The target was the Bsr8247 protein from Bradyrhizobium.

Target sequence: MVKLARVRCINKTDRMNPHERIESVGGEYSNGSQWKQSVVQTIRDIESGEWEFYVEEDGLMAGVVVAEHNGHKYIKTTADGVQPDNLLSLAECP

Starting minibinder sequence: MSPEEIIQEIIDFIEGNFPKVKLRDEDGKLIVEMDFKKFSASFFRRVGKKIVKQNNLNLKVEIIPPQ

A model of the two together, with the target as the first chain:
Amino acid sequence: MVKLARVRCINKTDRMNPHERIESVGGEYSNGSQWKQSVVQTIRDIESGEWEFYVEEDGLMAGVVVAEHNGHKYIKTTADGVQPDNLLSLAECP
Amino acid sequence: MSPEEIIQEIIDFIEGNFPKVKLRDEDGKLIVEMDFKKFSASFFRRVGKKIVKQNNLNLKVEIIPPQ
């Protein structure tokens, strides 16, 4: 079945540009257990076709997608034609 | 699994995981009937396509966003 994960937090790199800012993402499974993984693993999961990641806040929902900047893959959120980076506004993972 | 059963499975999965989303089937097209400020049709379309693929079918999944 389709695997879904809500991203609730990130850990940031020391790099200031948004294309390299995210090191890790994290959240909670439906059973309440916490998860955290690297952005590299998240990209692999998305590109496998088995996972869908999303952010949900205040009734706004955005899918997490893989993007490229100068050949460098990263993740971002999109609400169909809007380019806010809701991931960067999330709290740091513990 | 029949095409009608797959369409219902997509509806059940999406509405179960996202209670604010409401879908209805109109001749194999999933019409989004919700009052969201923002809606990610591409996200739900990807979810539907994965469900179809996991059931070894070639049904085209269409998600029609609200007006």
């Amino acid at each position: 079945m389709v695997k879904l994960a809500r991203v609730r937090c990130i850990n940031k790199t020391d790099r200031m540009n948004p294309h390299e800012r995210i090191e890790s993402v994290g959240g909670e499974y439906s059973n309440g257990s916490q998860w955290k993984q690297s952005v590299v693993q998240t990209i692999r999961d998305i590109e496998s076709g088995e996972w869908e990641f999303y952010v949900e806040e205040d009734g706004l929902m955005a899918g997490v997608v893989v993007a490229e900047h100068n050949g460098h893959k990263y993740i971002k959120t999109t609400a169909d034609g809007v380019q806010p980076d809701n991931l960067l506004s999330l709290a740091e993972c513990p | 699994m029949s095409p009608e059963e797959i369409i219902q499975e997509i509806i059940d999965f999406i509405e179960g995981n996202f209670p604010k989303v409401k879908l209805r089937d109109e001749d194999g097209k999933l019409i989004v009937e919700m009052d969201f400020k923002k809606f990610s049709a591409s996200f739900f379309r990807r979810v539907g396509k994965k469900i179809v693929k996991q059931n070894n079918l070639n049904l085209k999944v269409e998600i029609i966003p609200p007006q």

All structures and binding effects reported here were predicted by computation, and none was measured.

Round 1 swapped binder Phe18 to Asp and Lys50 to Thr. Phe18, in a loop, had rested on target Leu4 and Tyr54. Lys50, in helix 2, had touched target Val2 and Gly49 and formed a salt bridge with Glu52. The complex was likely far looser than with the parent sequence, the best design so far, which was kept. No reliable pose emerged. Losing either the aromatic packing or the charge pair could have been responsible.

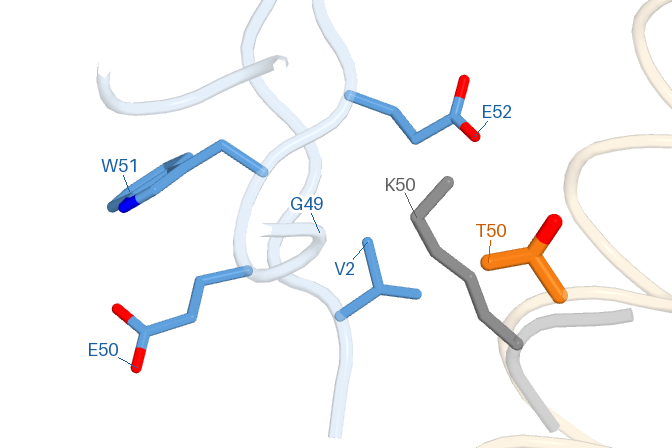
Binder Lys50 to Thr near target Val2, Gly49 and Glu52, with the old side chain gray, the new one orange and target residues blue. In every panel, a dashed line is a polar contact in that particular model; the text goes by what most predictions agree on, which may be fewer bonds.

Round 2 swapped binder Glu9 to Leu and Ala41 to Arg. Glu9, in helix 1, had grazed target Met1, and Ala41, in helix 2, had hydrogen-bonded through its backbone to target Asp80. The variant was expected to bind about as avidly as the parent sequence and was not kept. Leu9 found no lasting contact, while Arg41 retained the backbone bond, which needs no particular side chain.

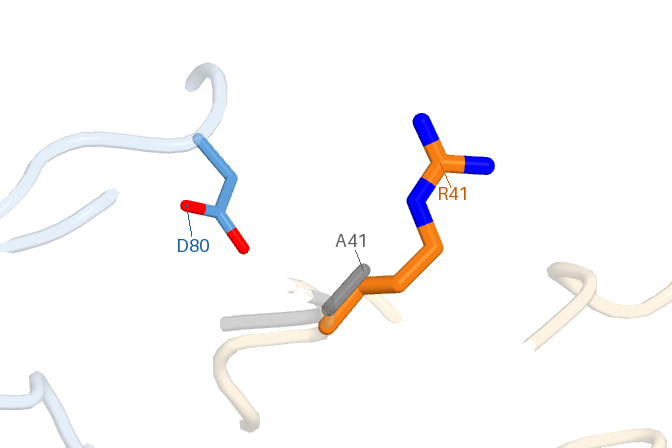
Binder Ala41 to Arg beside target Asp80.

Round 3 swapped binder Ile51 to Leu in helix 2, where isoleucine had only brushed target Val2. When this was modeled, the complex was greatly stabilized, and the variant became the parent sequence. Leu51 packed against target Met1 and Val2. Binder Phe39 and Val47 gained contacts with target Met61 and Glu52, respectively, and binder Lys50 traded packing on Glu52 for a hydrogen bond to the target Gly49 backbone. Binder Phe18 left target Leu4. Leucine branches farther from the backbone than isoleucine, which probably suited both the helix and this hydrophobic patch.

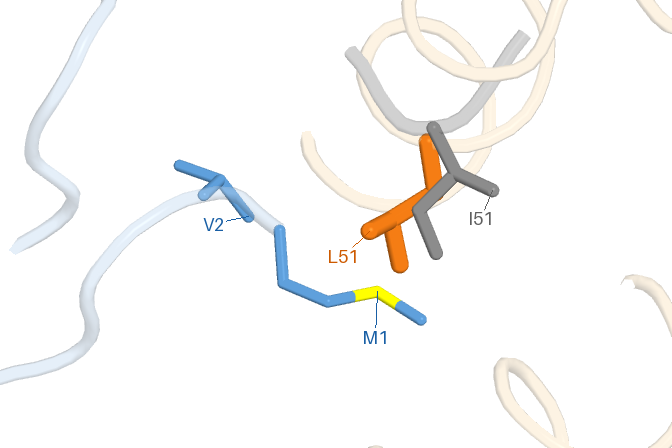
Binder Ile51 to Leu beside target Met1 and Val2.

Round 4 swapped binder Phe43 to Leu in helix 2. The ring had lain across target strand residues Glu52, Tyr54, Met61 and Gly63. The bottom line was poorer predicted binding, and the swap was dropped. Leu43 reached the same residues, but binder Ser40 lost its backbone hydrogen bond with target Met61. A smaller, nonplanar side chain may have covered the strands less well.

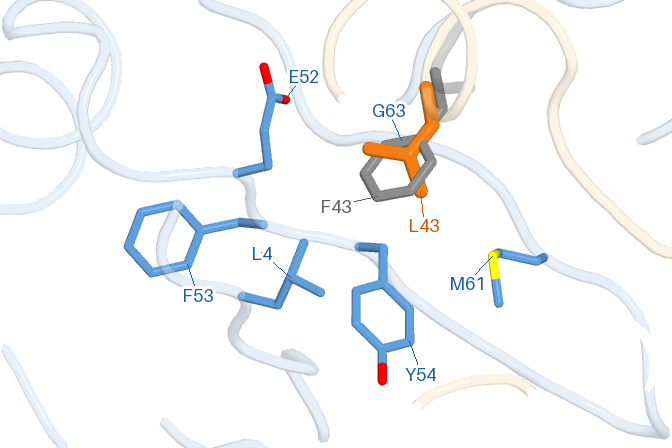
Binder Phe43 to Leu among target Glu52, Tyr54, Met61 and Gly63.

Round 5 swapped binder Phe18 to Met and Leu51 to Trp. Phe18 had contacted target Tyr54 and Met61, and Leu51 target Met1 and Val2. Per the model, the pair probably impaired recognition severely, so the parent sequence stayed. The binder could not be placed with confidence, leaving crowding by tryptophan and loss of the Phe18 ring as untested explanations.

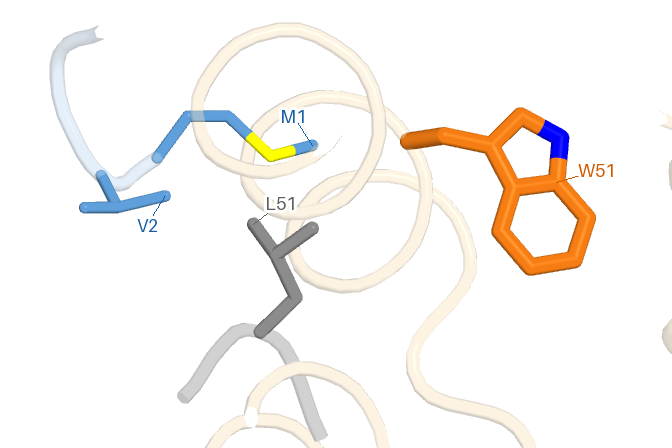
Binder Leu51 to Trp, laid onto the parent's pose, beside target Met1 and Val2.

Round 6 swapped binder Phe44 to Val in helix 2, where the ring had pressed on target Met61. The complex was likely looser than with the parent sequence, and Phe44 was retained. Val44 hardly reached Met61, apparently being too short to cover it.

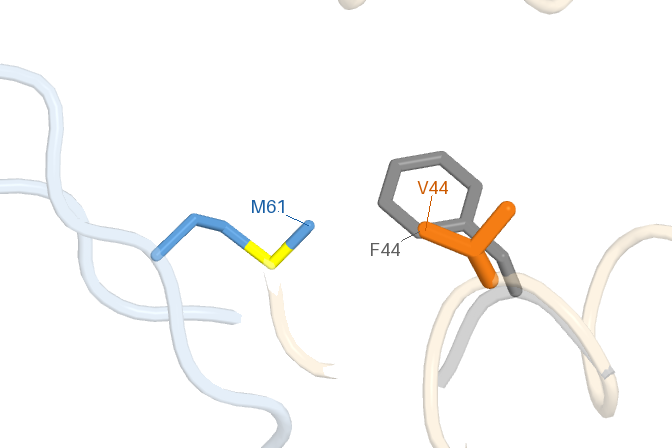
Binder Phe44 to Val beside target Met61.

Round 7 swapped binder Glu9 to Met and Ala41 to Arg. Glu9 had skimmed target Met1, and the Ala41 backbone had bonded to target Asp80. This variant was expected to bind more avidly than the parent sequence, and both swaps were carried forward. Met9 settled against target Met1, and Arg41 kept the backbone bond. A long, flexible hydrophobic side chain may have reached where Leu9 had not, but neither swap was tested alone, and the parent had changed since round 2.

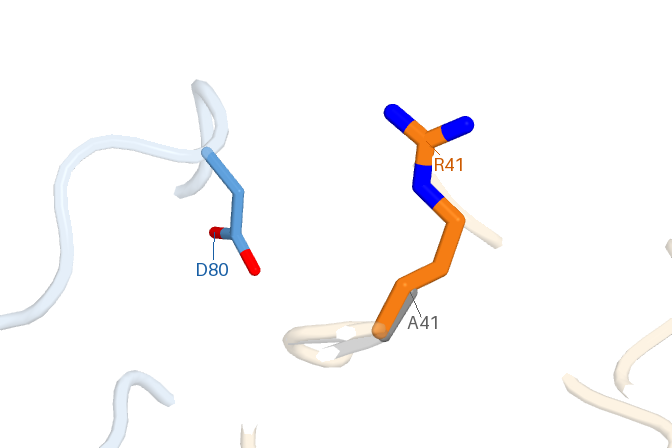
Binder Ala41 to Arg next to target Asp80.

Round 8 swapped binder Phe39 to Tyr and Leu59 to Ser, both in loops. Phe39 had leaned on target Met61, while Leu59 had no consistent target contact. In the model, the complex was strongly destabilized, and the pair was dropped. Tyr39 only grazed target Met61 and Asp80, and binder Met9 and Leu51 both lost target Met1, despite new contacts elsewhere. The added hydroxyl may have fitted poorly, or serine may have weakened the binder's own fold.

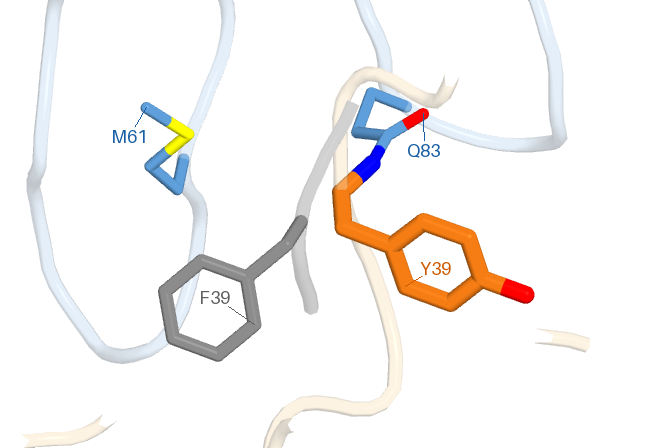
Binder Phe39 to Tyr near target Met61 and Gln83.

Round 9 swapped binder Ser40 to Thr in the loop before helix 2. Serine had made a backbone-to-backbone hydrogen bond with target Met61 and also bonded to target Thr78 and Asp80. The prediction came down to much poorer binding, so Ser40 stayed. Thr40 made only glancing contacts, and binder Arg41 and Ser42 also lost their bonds to Asp80. There was probably no room for the extra methyl group within this polar network.

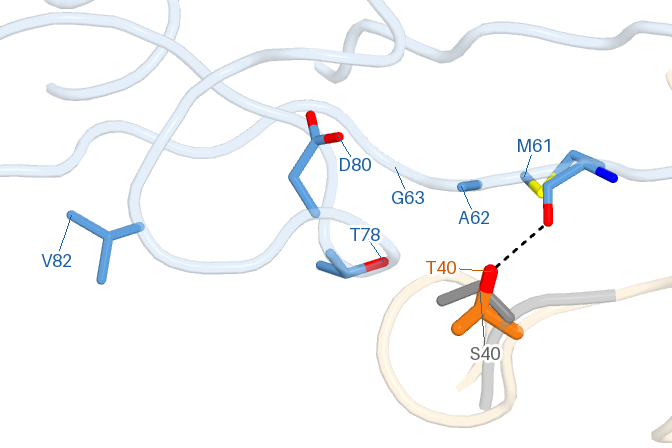
Binder Ser40 to Thr among target Met61, Thr78 and Asp80.

Round 10 swapped binder Leu51 to Phe, at the contact with target Met1 and Val2. Per the model, this probably impaired recognition, and leucine was kept. Phe51 touched both residues, but binder Lys50 lost its bond to target Gly49, and binder Gln54 no longer packed against Met1. The bulkier ring may have nudged this end of helix 2 away.

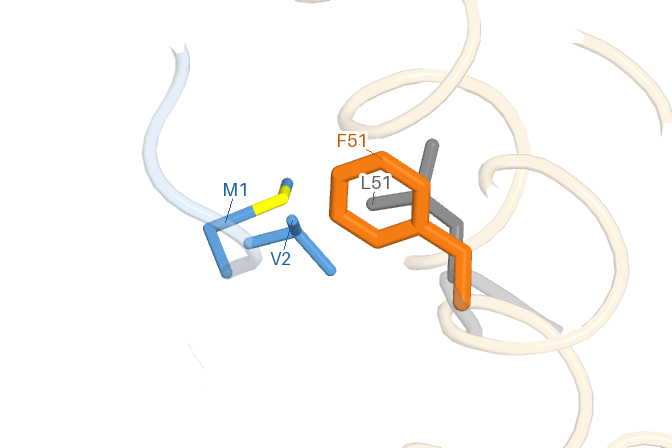
Binder Leu51 to Phe beside target Met1 and Val2.

Round 11 swapped binder Arg46 to Pro in helix 2. Arginine had lain against target Glu52 and formed a salt bridge with it. The complex was likely much looser than with the parent sequence, which stood. Pro46 had no stable target contact, and binder Ser42 lost a hydrogen bond to target Asp80. Besides removing the charge, proline lacks a backbone NH and probably distorted the helix.

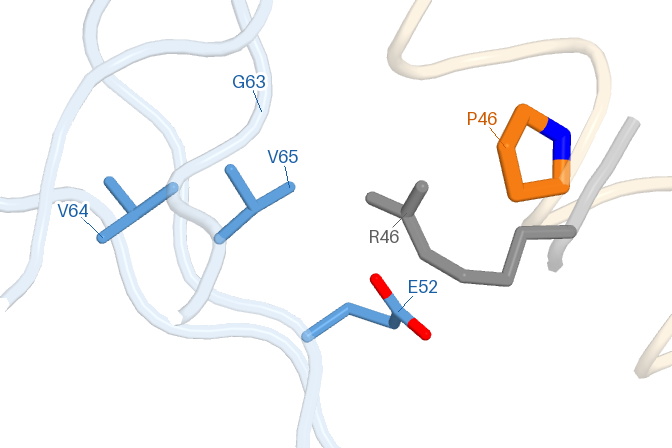
Binder Arg46 to Pro near target Glu52, Gly63, Val64 and Val65.

Round 12 swapped binder Phe18 to Leu and Phe44 to Ile. Both rings had touched target Met61, and Phe18 also target Tyr54. The variant was expected to bind far less avidly than the parent sequence and was set aside. Leu18 kept only Tyr54, while Ile44 still reached Met61. Shrinking both side chains plausibly thinned the packing around that methionine, though their shares could not be separated.

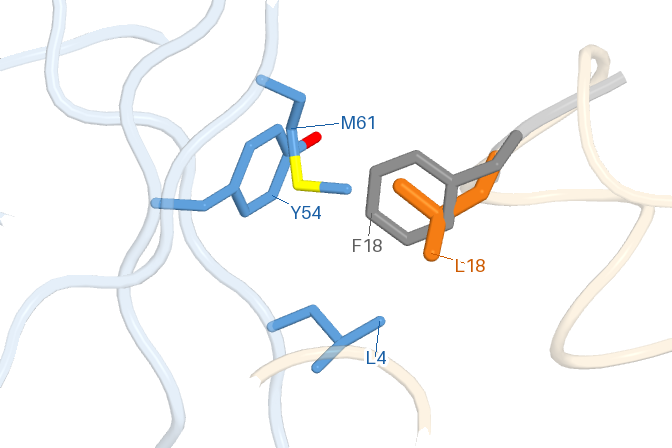
Binder Phe18 to Leu near target Leu4, Tyr54 and Met61.

Round 13 swapped binder Lys38 to Gln and Phe44 to Leu. Lys38, in a loop, had touched target Leu60 and paired its backbone with that of target Met61, on which Phe44 rested. When the swaps were modeled, the complex was destabilized, and neither was kept. Gln38 preserved the lysine's contacts, but Leu44 scarcely met Met61, and binder Phe13 lost target Val2. The resemblance to round 6 suggested the missing ring, without excluding a cost from Gln38.

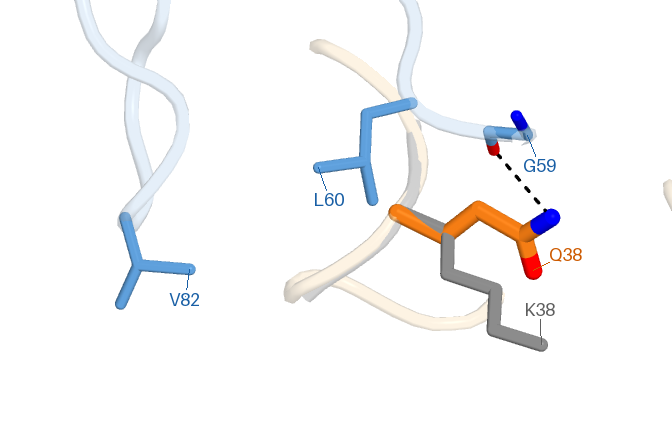
Binder Lys38 to Gln near target Gly59, Leu60 and Val82.

Round 14 swapped binder Phe13 to Trp in helix 1, where the ring had covered target Met1, Val2 and Leu4. The bottom line was weaker computed binding, and Phe13 stayed. Trp13 kept those partners, but binder Gln54 lost its packing on Met1 and its hydrogen bond to the Val2 backbone. The larger indole may have displaced the target's N-terminus.

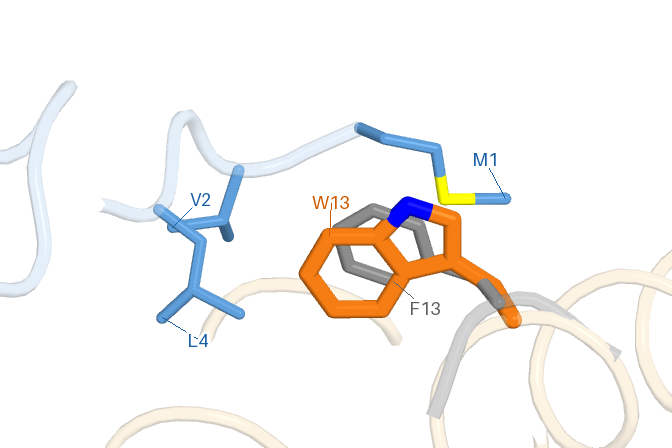
Binder Phe13 to Trp beside target Met1, Val2 and Leu4.

Round 15 swapped binder Phe43 to Ile, at the contact with target Glu52, Tyr54, Met61 and Gly63. Per the model, recognition was probably greatly impaired, and the swap was discarded. Ile43 lost Tyr54 and kept the rest. As with leucine, an aliphatic side chain seemed unable to replace the broad ring, and branching near the backbone may have added a cost in the helix.

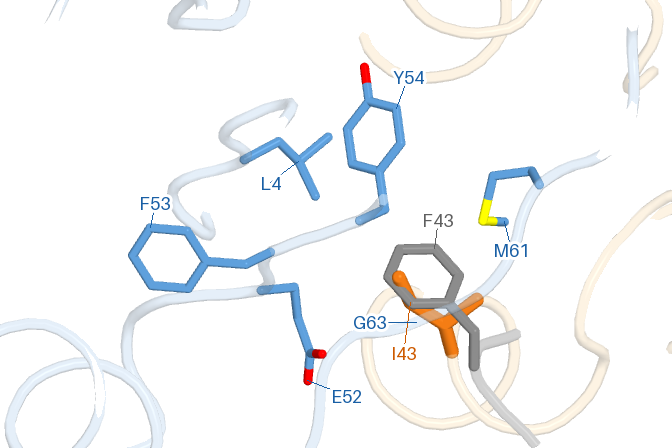
Binder Phe43 to Ile among target Glu52, Tyr54, Met61 and Gly63.

Round 16 swapped binder Phe43 to Met and Lys50 to Gln. Phe43 had spanned the same strand patch, while Lys50 had bonded to the target Gly49 backbone and paired with target Glu52. The predicted complex was far looser than with the parent sequence, which was retained. Met43 kept the ring's partners. Gln50 kept the Gly49 bond and touched target Val2 but could form no salt bridge. The lost charge, the lost ring or both may have mattered.

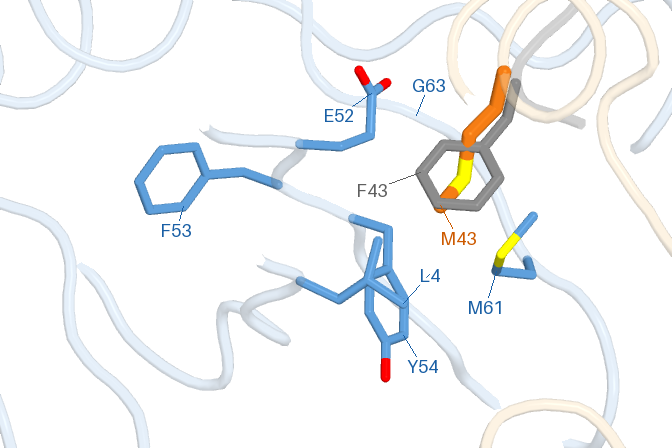
Binder Phe43 to Met among target Glu52, Tyr54, Met61 and Gly63.

Round 17 swapped binder Phe18 to Leu and Ser42 to Val. Phe18 had rested on target Tyr54 and Met61, and Ser42, early in helix 2, had bonded to target Asp80 through both backbone and hydroxyl. The variant was expected to bind much less avidly than the parent sequence and was dropped. No dependable pose was available to explain this, although valine has no hydroxyl to offer Asp80 and leucine presents less surface than phenylalanine.

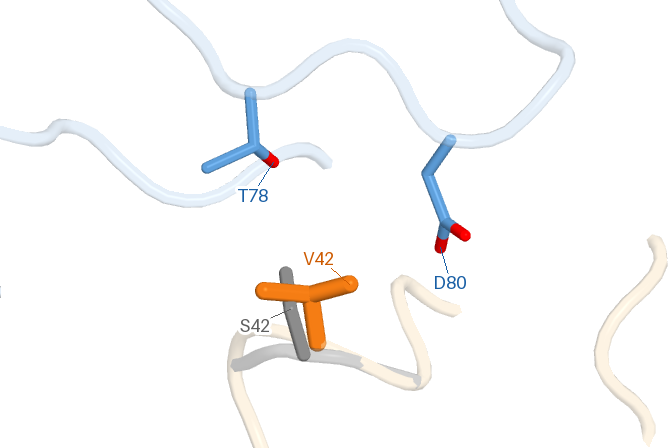
Binder Ser42 to Val near target Thr78 and Asp80.

The best design overall came from round 7. It carried Glu9 to Met, Ala41 to Arg and Ile51 to Leu, had a confidently modeled interface, and was predicted to bind far better than the start.

Final sequence: MSPEEIIQMIIDFIEGNFPKVKLRDEDGKLIVEMDFKKFSRSFFRRVGKKLVKQNNLNLKVEIIPPQ

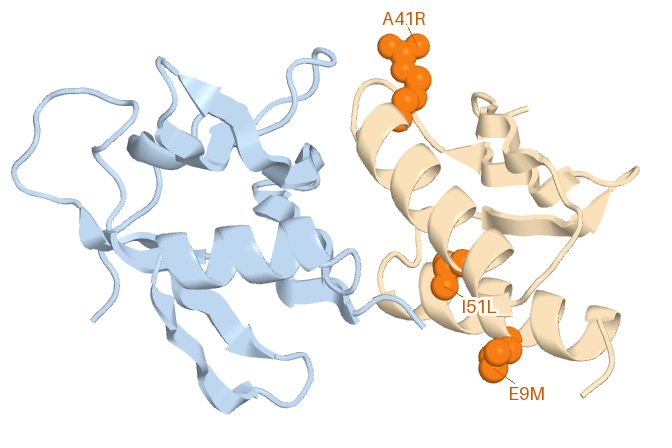
The whole final complex, with the target pale blue, the binder pale orange and side chains that differ from the start as orange spheres.

The predictions favored closely fitted hydrophobic cover for the target's N-terminal Met1, Val2 and Leu4. On the binder, this meant leucine at 51 over isoleucine or phenylalanine, phenylalanine at 13 over tryptophan, and possibly methionine at 9, which was tested only alongside Arg41. Over the target strands around Tyr54 and Met61, they favored aromatic rings at binder positions 43 and 44, with support for Phe18 and Phe39 coming only from paired swaps.

Among polar contacts, they favored a small serine at binder position 40, and probably at 42, facing the target's Asp80 loop. Positive side chains at binder positions 46 and 50 appeared to suit target Glu52, though charge alone was never isolated. The changes to avoid, by these predictions, were smaller aliphatic replacements for the central rings, added bulk at 13 or 51, branching at 40, and proline within helix 2.